# Mutating a nanobody against an Arsenophonus Tir chaperone family protein

The target is a Tir chaperone family protein from Arsenophonus: MHQLAIFHQKVSLLFNHIGLEPIEKTSKQEAFSLTIDNKFYFYLGLIDQFDWYIFTDLGHVNELTQKNITILSLLHFNNLTQLRWQPIAALNEEQHLILWVKLPLYEINTYEIIDTFELLLEKSEQCVAEK

The starting nanobody, numbered sequentially along its chain, is: QVQLVESGGGLVQPGGRLRLSCAASGFNRSIYFLQWYRQSPGTERELVAAINTFPGSRDYGDSVKGRFTISRDNAKTTVYLEMNSLKPEDTATYYCSAIDGVDQYWGRGTQVTVSS

Co-folded model of the target and the binder:
């Protein structure tokens, strides 16, 4: 219950950034999604009292391998960085390329949330761009 | 067109079992957020079970924990609700729901009646 309210607050900060209405105070939802440019679909969800996530599904890896993406490029994407909240590339059980990030509920401010989301979007655009 | 179609409702005695199915079609993407809701006469619609984004992440209403199980067939975008140890207070119209983008979609519902 307490972590749900904090999660809704963090999601509402992001929604405000992209011009969406804040989460209603009566909401019980532990997950949300949003769409950028009718092209990128982001999913946000509460994990537990400590963490939440943002991820995007960029489609089946076979379709992306034919565009710009190789397995080696995905491994380079996941190299250690100095980013506090580093996006990670992964494959789900359906062989879709997923970019995800795990975020804390408390120890992250508004600017860090927005910057992390914008980085995730930028990386998503790079994954689907033609060379 | 987006469609959610529930099936498997019916009349069952207390202690019985039912399995509800919801077939989702018309979505252009994988659907990650799938839920079952119910509404009893004289009450508000309430969440029964939800599949969140990752495997193993399930959420249940307090009154159904341990008795109901939500699952899905990823290949067919079909979600199930296994209902065991049914009680008269489980009598309700059960609705399938999905979130896609900023929209929430609903099926027409299927009736479950638990009585002697």
């Amino acid at each position: 219950m307490h972590q749900l309210a904090i999660f809704h607050q963090k999601v509402s900060l992001l929604f405000n950034h992209i011009g969406l209405e804040p989460i209603e105070k009566t909401s019980k939802q532990e997950a949300f999604s949003l769409t950028i440019d009718n092209k990128f679909y982001f999913y946000l969800g509460l994990i537990d009292q400590f963490d939440w996530y943002i991820f995007t599904d960029l489609g089946h890896v076979n379709e992306l391998t034919q565009k710009n993406i190789t397995i080696l490029s995905l491994l380079h994407f996941n190299n250690l960085t100095q980013l506090r909240w580093q996006p990670i590339a992964a494959l789900n059980e359906e062989q879709h390329l997923i970019l995800w990030v795990k975020l804390p509920l408390y120890e992250i401010n508004t600017y860090e949330i927005i910057d992390t989301f914008e980085l995730l979007l930028e990386k998503s655009e790079q994954c689907v761009a033609e060379k | 067109q987006v469609q959610l179609v529930e099936s498997g409702g019916g009349l069952v005695q207390p202690g019985g079992r039912l399995r509800l199915s919801c077939a989702a079609s018309g979505f252009n993407r994988s659907i990650y957020f799938l839920q079952w809701y119910r509404q009893s006469p004289g009450t508000e619609r309430e969440l029964v079970a939800a599949i969140n984004t990752f495997p193993g992440s399930r959420d249940y209403g307090d009154s159904v924990k341990g008795r109901f199980t939500i699952s899905r067939d990823n290949a067919k975008t079909t979600v199930y609700l296994e209902m065991n140890s049914l009680k008269p207070e489980d009598t309700a119209t059960y609705y399938c729901s999905a979130i896609d983008g900023v929209d929430q979609y609903w099926g027409r519902g299927t009736q479950v009646t638990v009585s002697s």

All structures and changes in binding here are computed, not measured.

## Trial 1: R to F at position 29, G to Q at position 101

After these mutations in CDR1 and CDR3, predicted affinity is lower, so the starting design remains the incumbent, the best so far. Neither binder is placed reliably on the target, leaving no contacts to interpret.

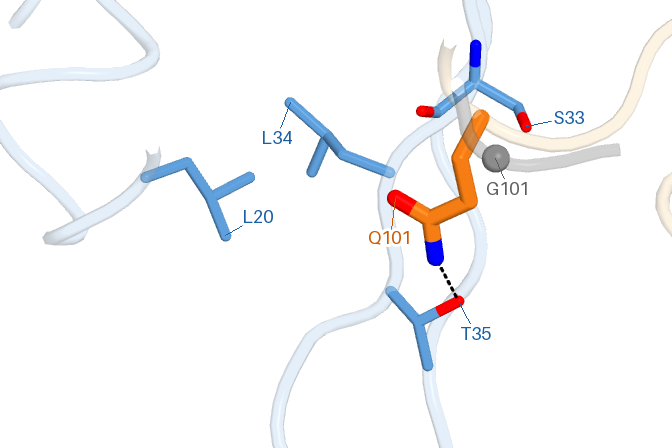
G to Q at position 101 near target S33 and L34, with the old binder overlaid on the new pose (old side chain gray, new orange, target blue). Here and below, any dashes link polar atoms that lie close in one sampled model; some don't hold up in repeat predictions, and the text doesn't count them.

## Trial 2: Y to F at position 32, F to Y at position 54

This pair counts as a predicted loss for binding. It removes a hydroxyl from CDR1 and adds one to CDR2, but the binding geometry remains too uncertain to explain the result.

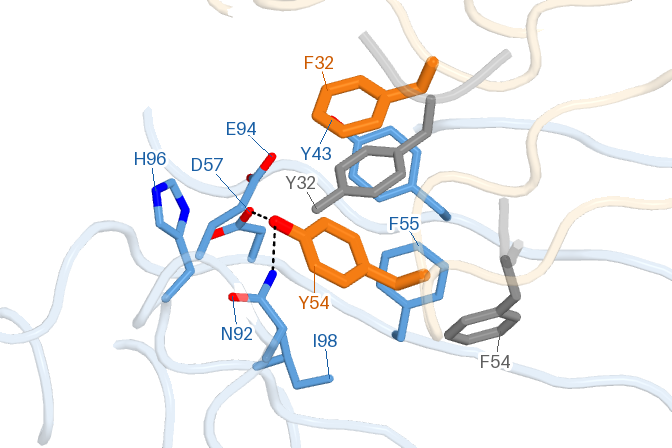
Y to F at position 32 and F to Y at position 54, near target F55 and D57.

## Trial 3: F to Y at position 33, G to E at position 101

Against the target, this variant is predicted to perform worse than the incumbent. CDR1 gains a hydroxyl and CDR3 a negative charge, still without a dependable pose.

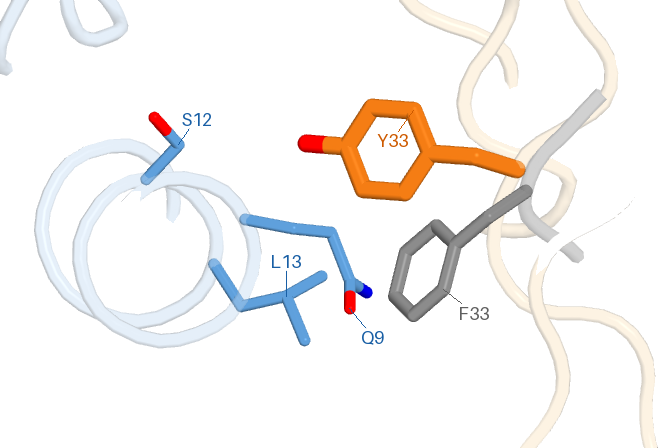
F to Y at position 33 near target Q9, S12 and L13, with the old binder overlaid on the new pose.

## Trial 4: S to V at position 30, F to G at position 33

These CDR1 mutations weaken predicted binding. One replaces a hydroxyl with branched hydrocarbon and the other removes an aromatic ring, but no trustworthy contacts show which matters. The starting design stays.

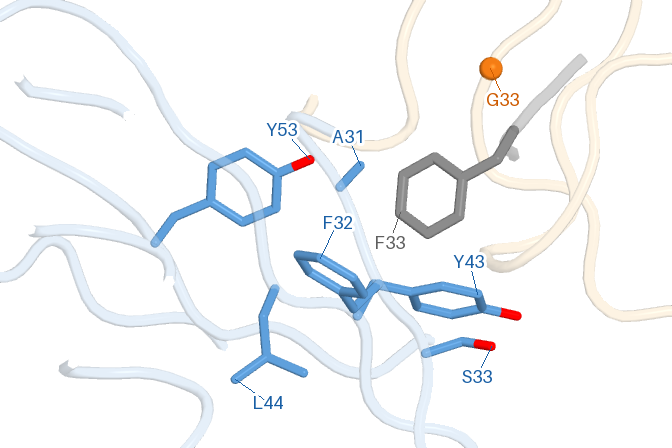
F to G at position 33, near target A31, Y43 and Y53.

## Trial 5: Q to P at position 104

Following this CDR3 mutation, the binder is expected to bind far more tightly, and it becomes the incumbent. A credible pose emerges, with binder P104 resting against target Q29. Proline restricts the backbone, so it may hold the loop in a shape suited to binding.

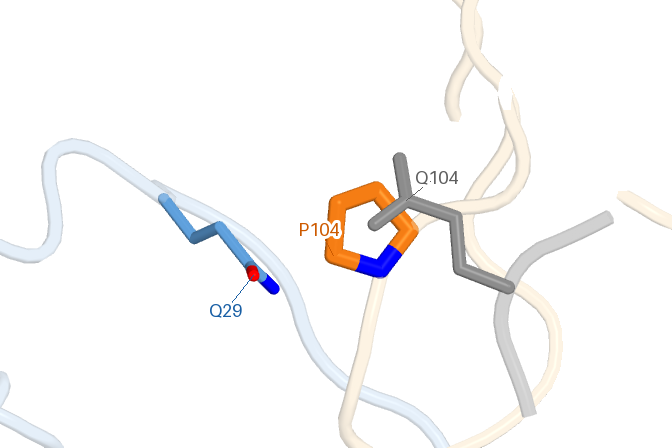
Q to P at position 104, beside target Q29.

## Trial 6: Y to W at position 32, P to I at position 104

These mutations are predicted to impair binding severely, and the pose becomes uncertain. In the incumbent, Y32 packs against target Y43, F55 and D57 and hydrogen-bonds to D57 and N92. Tryptophan is bulkier and lacks the hydroxyl, while isoleucine removes proline's restraint; either could be responsible.

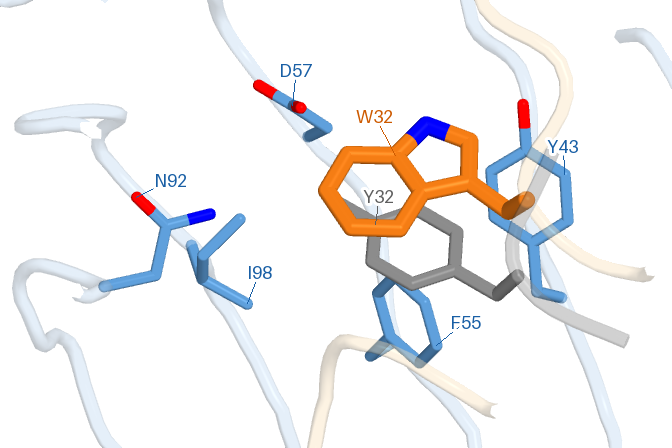
Y to W at position 32, near target Y43, F55, D57 and N92.

## Trial 7: G to I at position 101

After this mutation, computed affinity is far lower. Binder G101 hydrogen-bonds through its backbone to target S33, in a strand, whereas the variant has no reliable placement. A side chain branching close to the backbone may hinder that pairing.

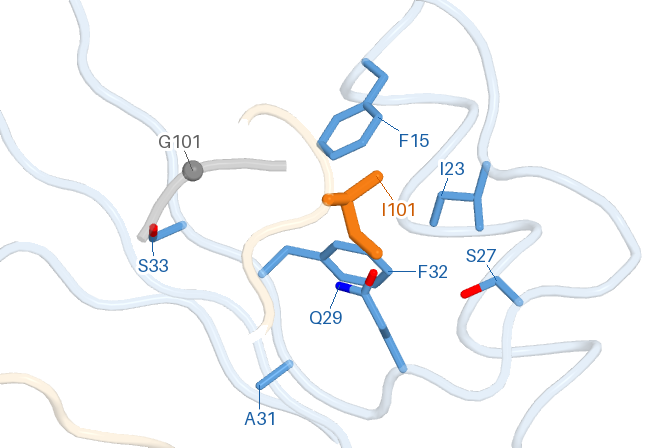
G to I at position 101 near target F32 and S33, with the variant overlaid on the earlier pose.

## Trial 8: F to M at position 33

This mutation amounts to a large predicted loss. Binder F33 touches target A31, and M33 additionally reaches target F32 and Y43. However, binder S30 and G101 lose backbone hydrogen bonds to target Y43 and S33 respectively, and binder V102 leaves target F15. The flexible methionine seems to gain local packing at the wider interface's expense.

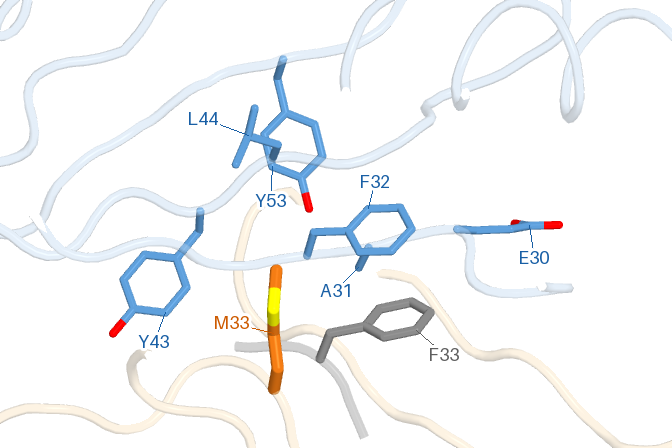
F to M at position 33, near target A31, F32 and Y43.

## Trial 9: S to V at position 30, V to P at position 102

This variant outperforms the incumbent in prediction and replaces it. Binder position 30 trades hydrogen bonds with target Y43 and D57 for packing against E94 and H96. Binder position 102 leaves target F15 and Q29 and only grazes S33, L34 and T35.

The pose shifts, bringing binder F33 against target Y43 and Y53, and binder I99 against target S33. This packing may outweigh the lost hydrogen bonds, including those from binder N52 and G101, but neither mutation can be credited alone.

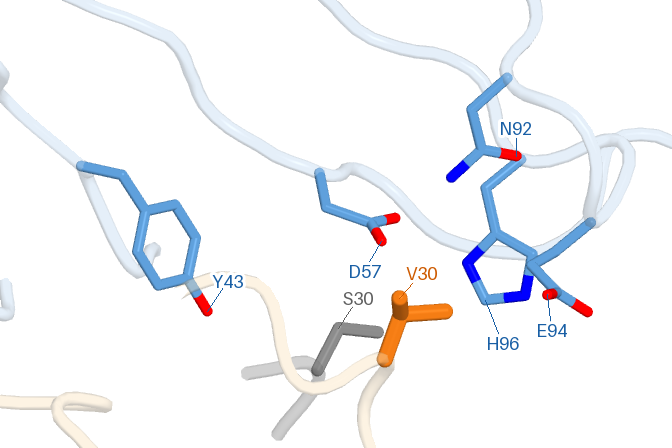
S to V at position 30, near target D57, E94 and H96.

## Trial 10: P to I at position 55, D to K at position 103

These mutations strengthen predicted binding and are carried forward. Binder I55 lies against target Y53, as proline does, and that tyrosine now also hydrogen-bonds with binder N52 and packs against binder F54. Removing proline may let CDR2 settle closer. Binder position 103 makes no lasting contact before or after, though its charge reversal could contribute.

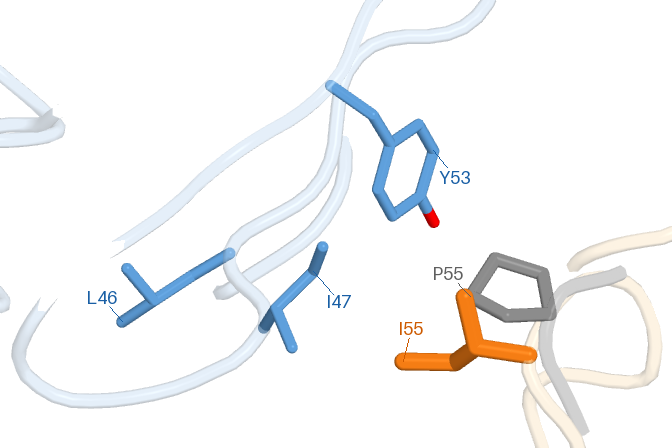
P to I at position 55, near target L46, I47 and Y53.

## Trial 11: Q to N at position 35, D to E at position 100

After these mutations, modelled affinity is lower. Binder position 35 has no persistent target contact in either form. Binder E100 keeps the hydrogen bond to target Y43 but packs there instead of against Y41, suggesting that the longer side chain fits less well.

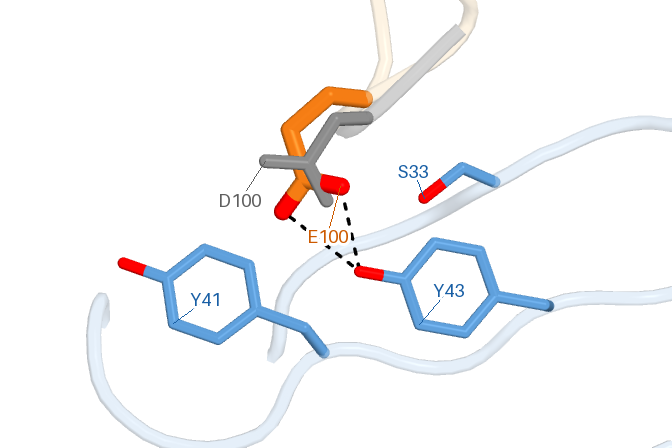
D to E at position 100, near target Y41 and Y43.

## Trial 12: Y to F at position 32, I to L at position 99

This pair is a heavy loss for predicted binding. Binder F32 preserves the ring packing but cannot hydrogen-bond to target D57 and N92. Binder L99 keeps target F32 while exchanging S33 for A31, and binder D100 leaves target Y41. The missing hydroxyl is a plausible cause, although it is not tested alone.

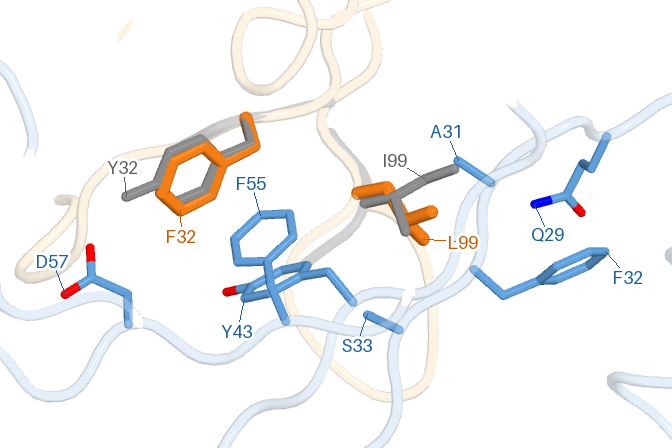
Y to F at position 32 and I to L at position 99, near target F32, Y43 and D57.

## Trial 13: R to M at position 29, V to Y at position 30

Against the target, this variant is computed to fare far worse than the incumbent. Binder M29 keeps target Y41 and adds D57, while binder Y30 replaces valine's glancing contacts with packing against target E94. Binder I99 moves from target S33 to A31, and binder D100 loses target Y41 and Y43. Lost positive charge or added bulk in CDR1 may unsettle the fit.

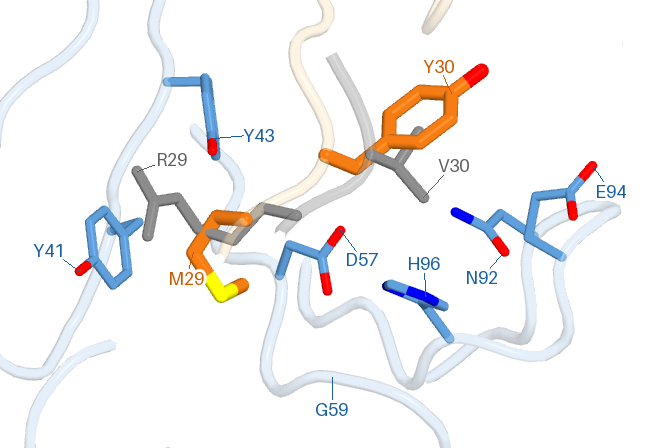
R to M at position 29 and V to Y at position 30, near target Y41, D57 and E94.

## Trial 14: D to N at position 100

This mutation weakens predicted binding. The neutral amide retains the hydrogen bond to target Y43 but loses packing against Y41. Glutamate loses the same contact, so fit may matter here beyond charge alone.

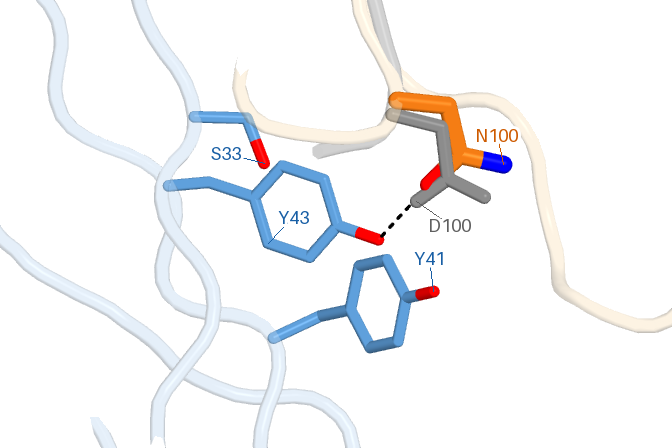
D to N at position 100, near target Y41 and Y43.

## Trial 15: I to A at position 31, T to G at position 53

Following these mutations, the binder is predicted to bind more tightly, and it becomes the incumbent. Neither position steadily touches the target before or after, so the smaller residues may act by letting CDR1 and CDR2 adjust. Binder N28 gains packing against target Y41, and binder R29 packs against target D57 and hydrogen-bonds to its backbone. Binder D100 gives up target Y41 and Y43, so those contacts appear dispensable here.

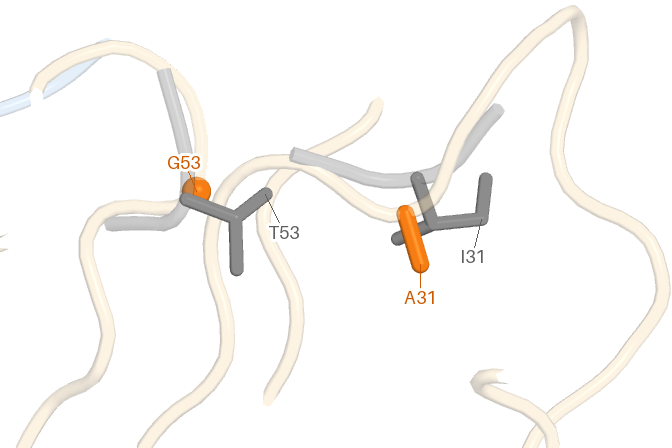
I to A at position 31 and T to G at position 53, with no target residue close enough to draw.

## Trial 16: I to T at position 99, G to F at position 101

These mutations are expected to impair binding. Binder position 99 trades packing against target Q29, A31 and F32 for a hydrogen bond to S33. Binder F101 pairs with the backbone of target S33 and reaches F15, L20 and E21, so a large residue can fit. The cost may lie partly elsewhere, as binder R29 loses its salt bridge and other contacts with target D57.

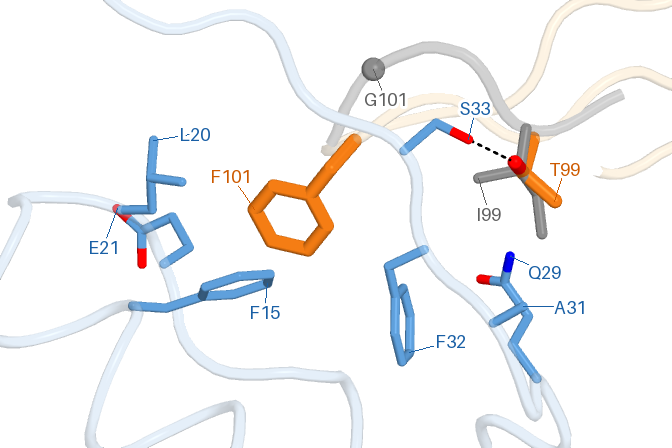
I to T at position 99 and G to F at position 101, near target F15, F32 and S33.

## Trial 17: Y to G at position 32, I to Y at position 99

After these mutations, predicted affinity is far lower, and no convincing pose remains. Glycine removes the ring and hydroxyl that engage the target around D57, while tyrosine may crowd target Q29, A31 and F32.

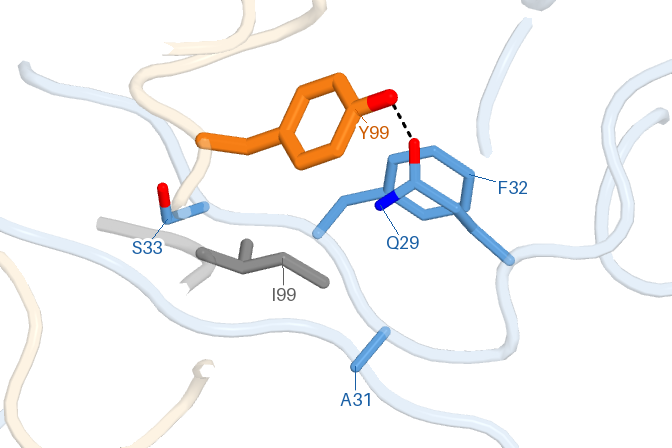
I to Y at position 99, near target Q29, A31 and F32.

## Trial 18: I to L at position 55, G to L at position 101

This pair rates as a predicted loss. Binder L55 keeps target Y53 and adds I47, but binder L101 merely brushes target S33, without glycine's hydrogen bond. Despite gains elsewhere, binder R29, F54 and I99 lose target L58, I98 and A31 respectively, suggesting a poorer overall fit.

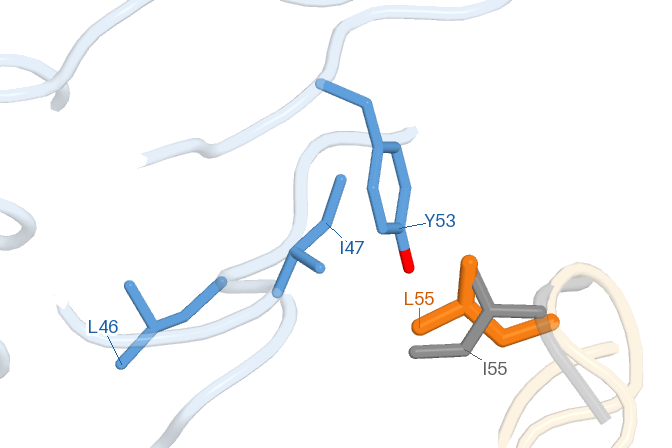
I to L at position 55, near target I47 and Y53.

## The final design

The best design is the incumbent from trial 15, predicted to bind far better than the start. It carries the new residues V30, A31, G53, I55, P102, K103 and P104.

Its sequence is: QVQLVESGGGLVQPGGRLRLSCAASGFNRVAYFLQWYRQSPGTERELVAAINGFIGSRDYGDSVKGRFTISRDNAKTTVYLEMNSLKPEDTATYYCSAIDGPKPYWGRGTQVTVSS

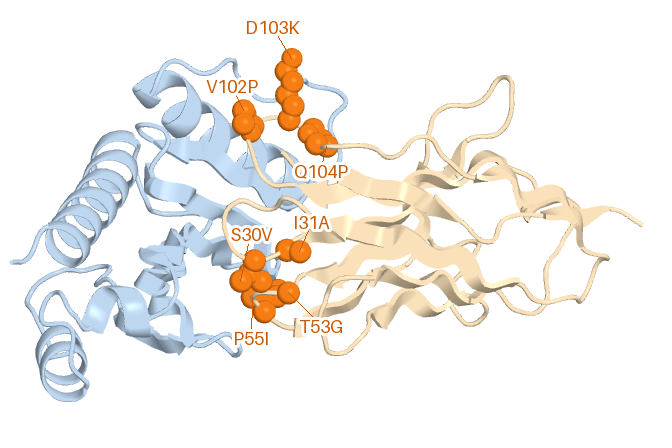
The final complex, with the target pale blue, the binder pale orange and the mutated side chains as orange spheres.

## What this target wants

In CDR1, the predictions favor tyrosine at position 32, with its ring against target Y43 and F55 and hydrogen bonds to D57 and N92. Arginine at 29 supplies a salt bridge to target D57, valine at 30 meets target E94, and phenylalanine at 33 covers target A31, Y43 and Y53.

In CDR2, polar N52 and hydrophobic F54 and I55 gather around target Y53, with binder F54 also reaching target F55, I98 and W100. Framework K76 pairs with target E93 and E94. In CDR3, the predictions favor isoleucine at 99 for packing, glycine at 101 beside target S33, and proline at 104, the only gain traced to a single mutation. Small residues at 31 and 53 are favored together.

The predictions argue against methionine at binder position 33, isoleucine at 101 and, less strongly, asparagine at 100. Every replacement of binder R29, Y32 or I99 also fares worse, though always alongside another mutation. New contacts at a mutated site should be weighed against what the rest of the interface loses.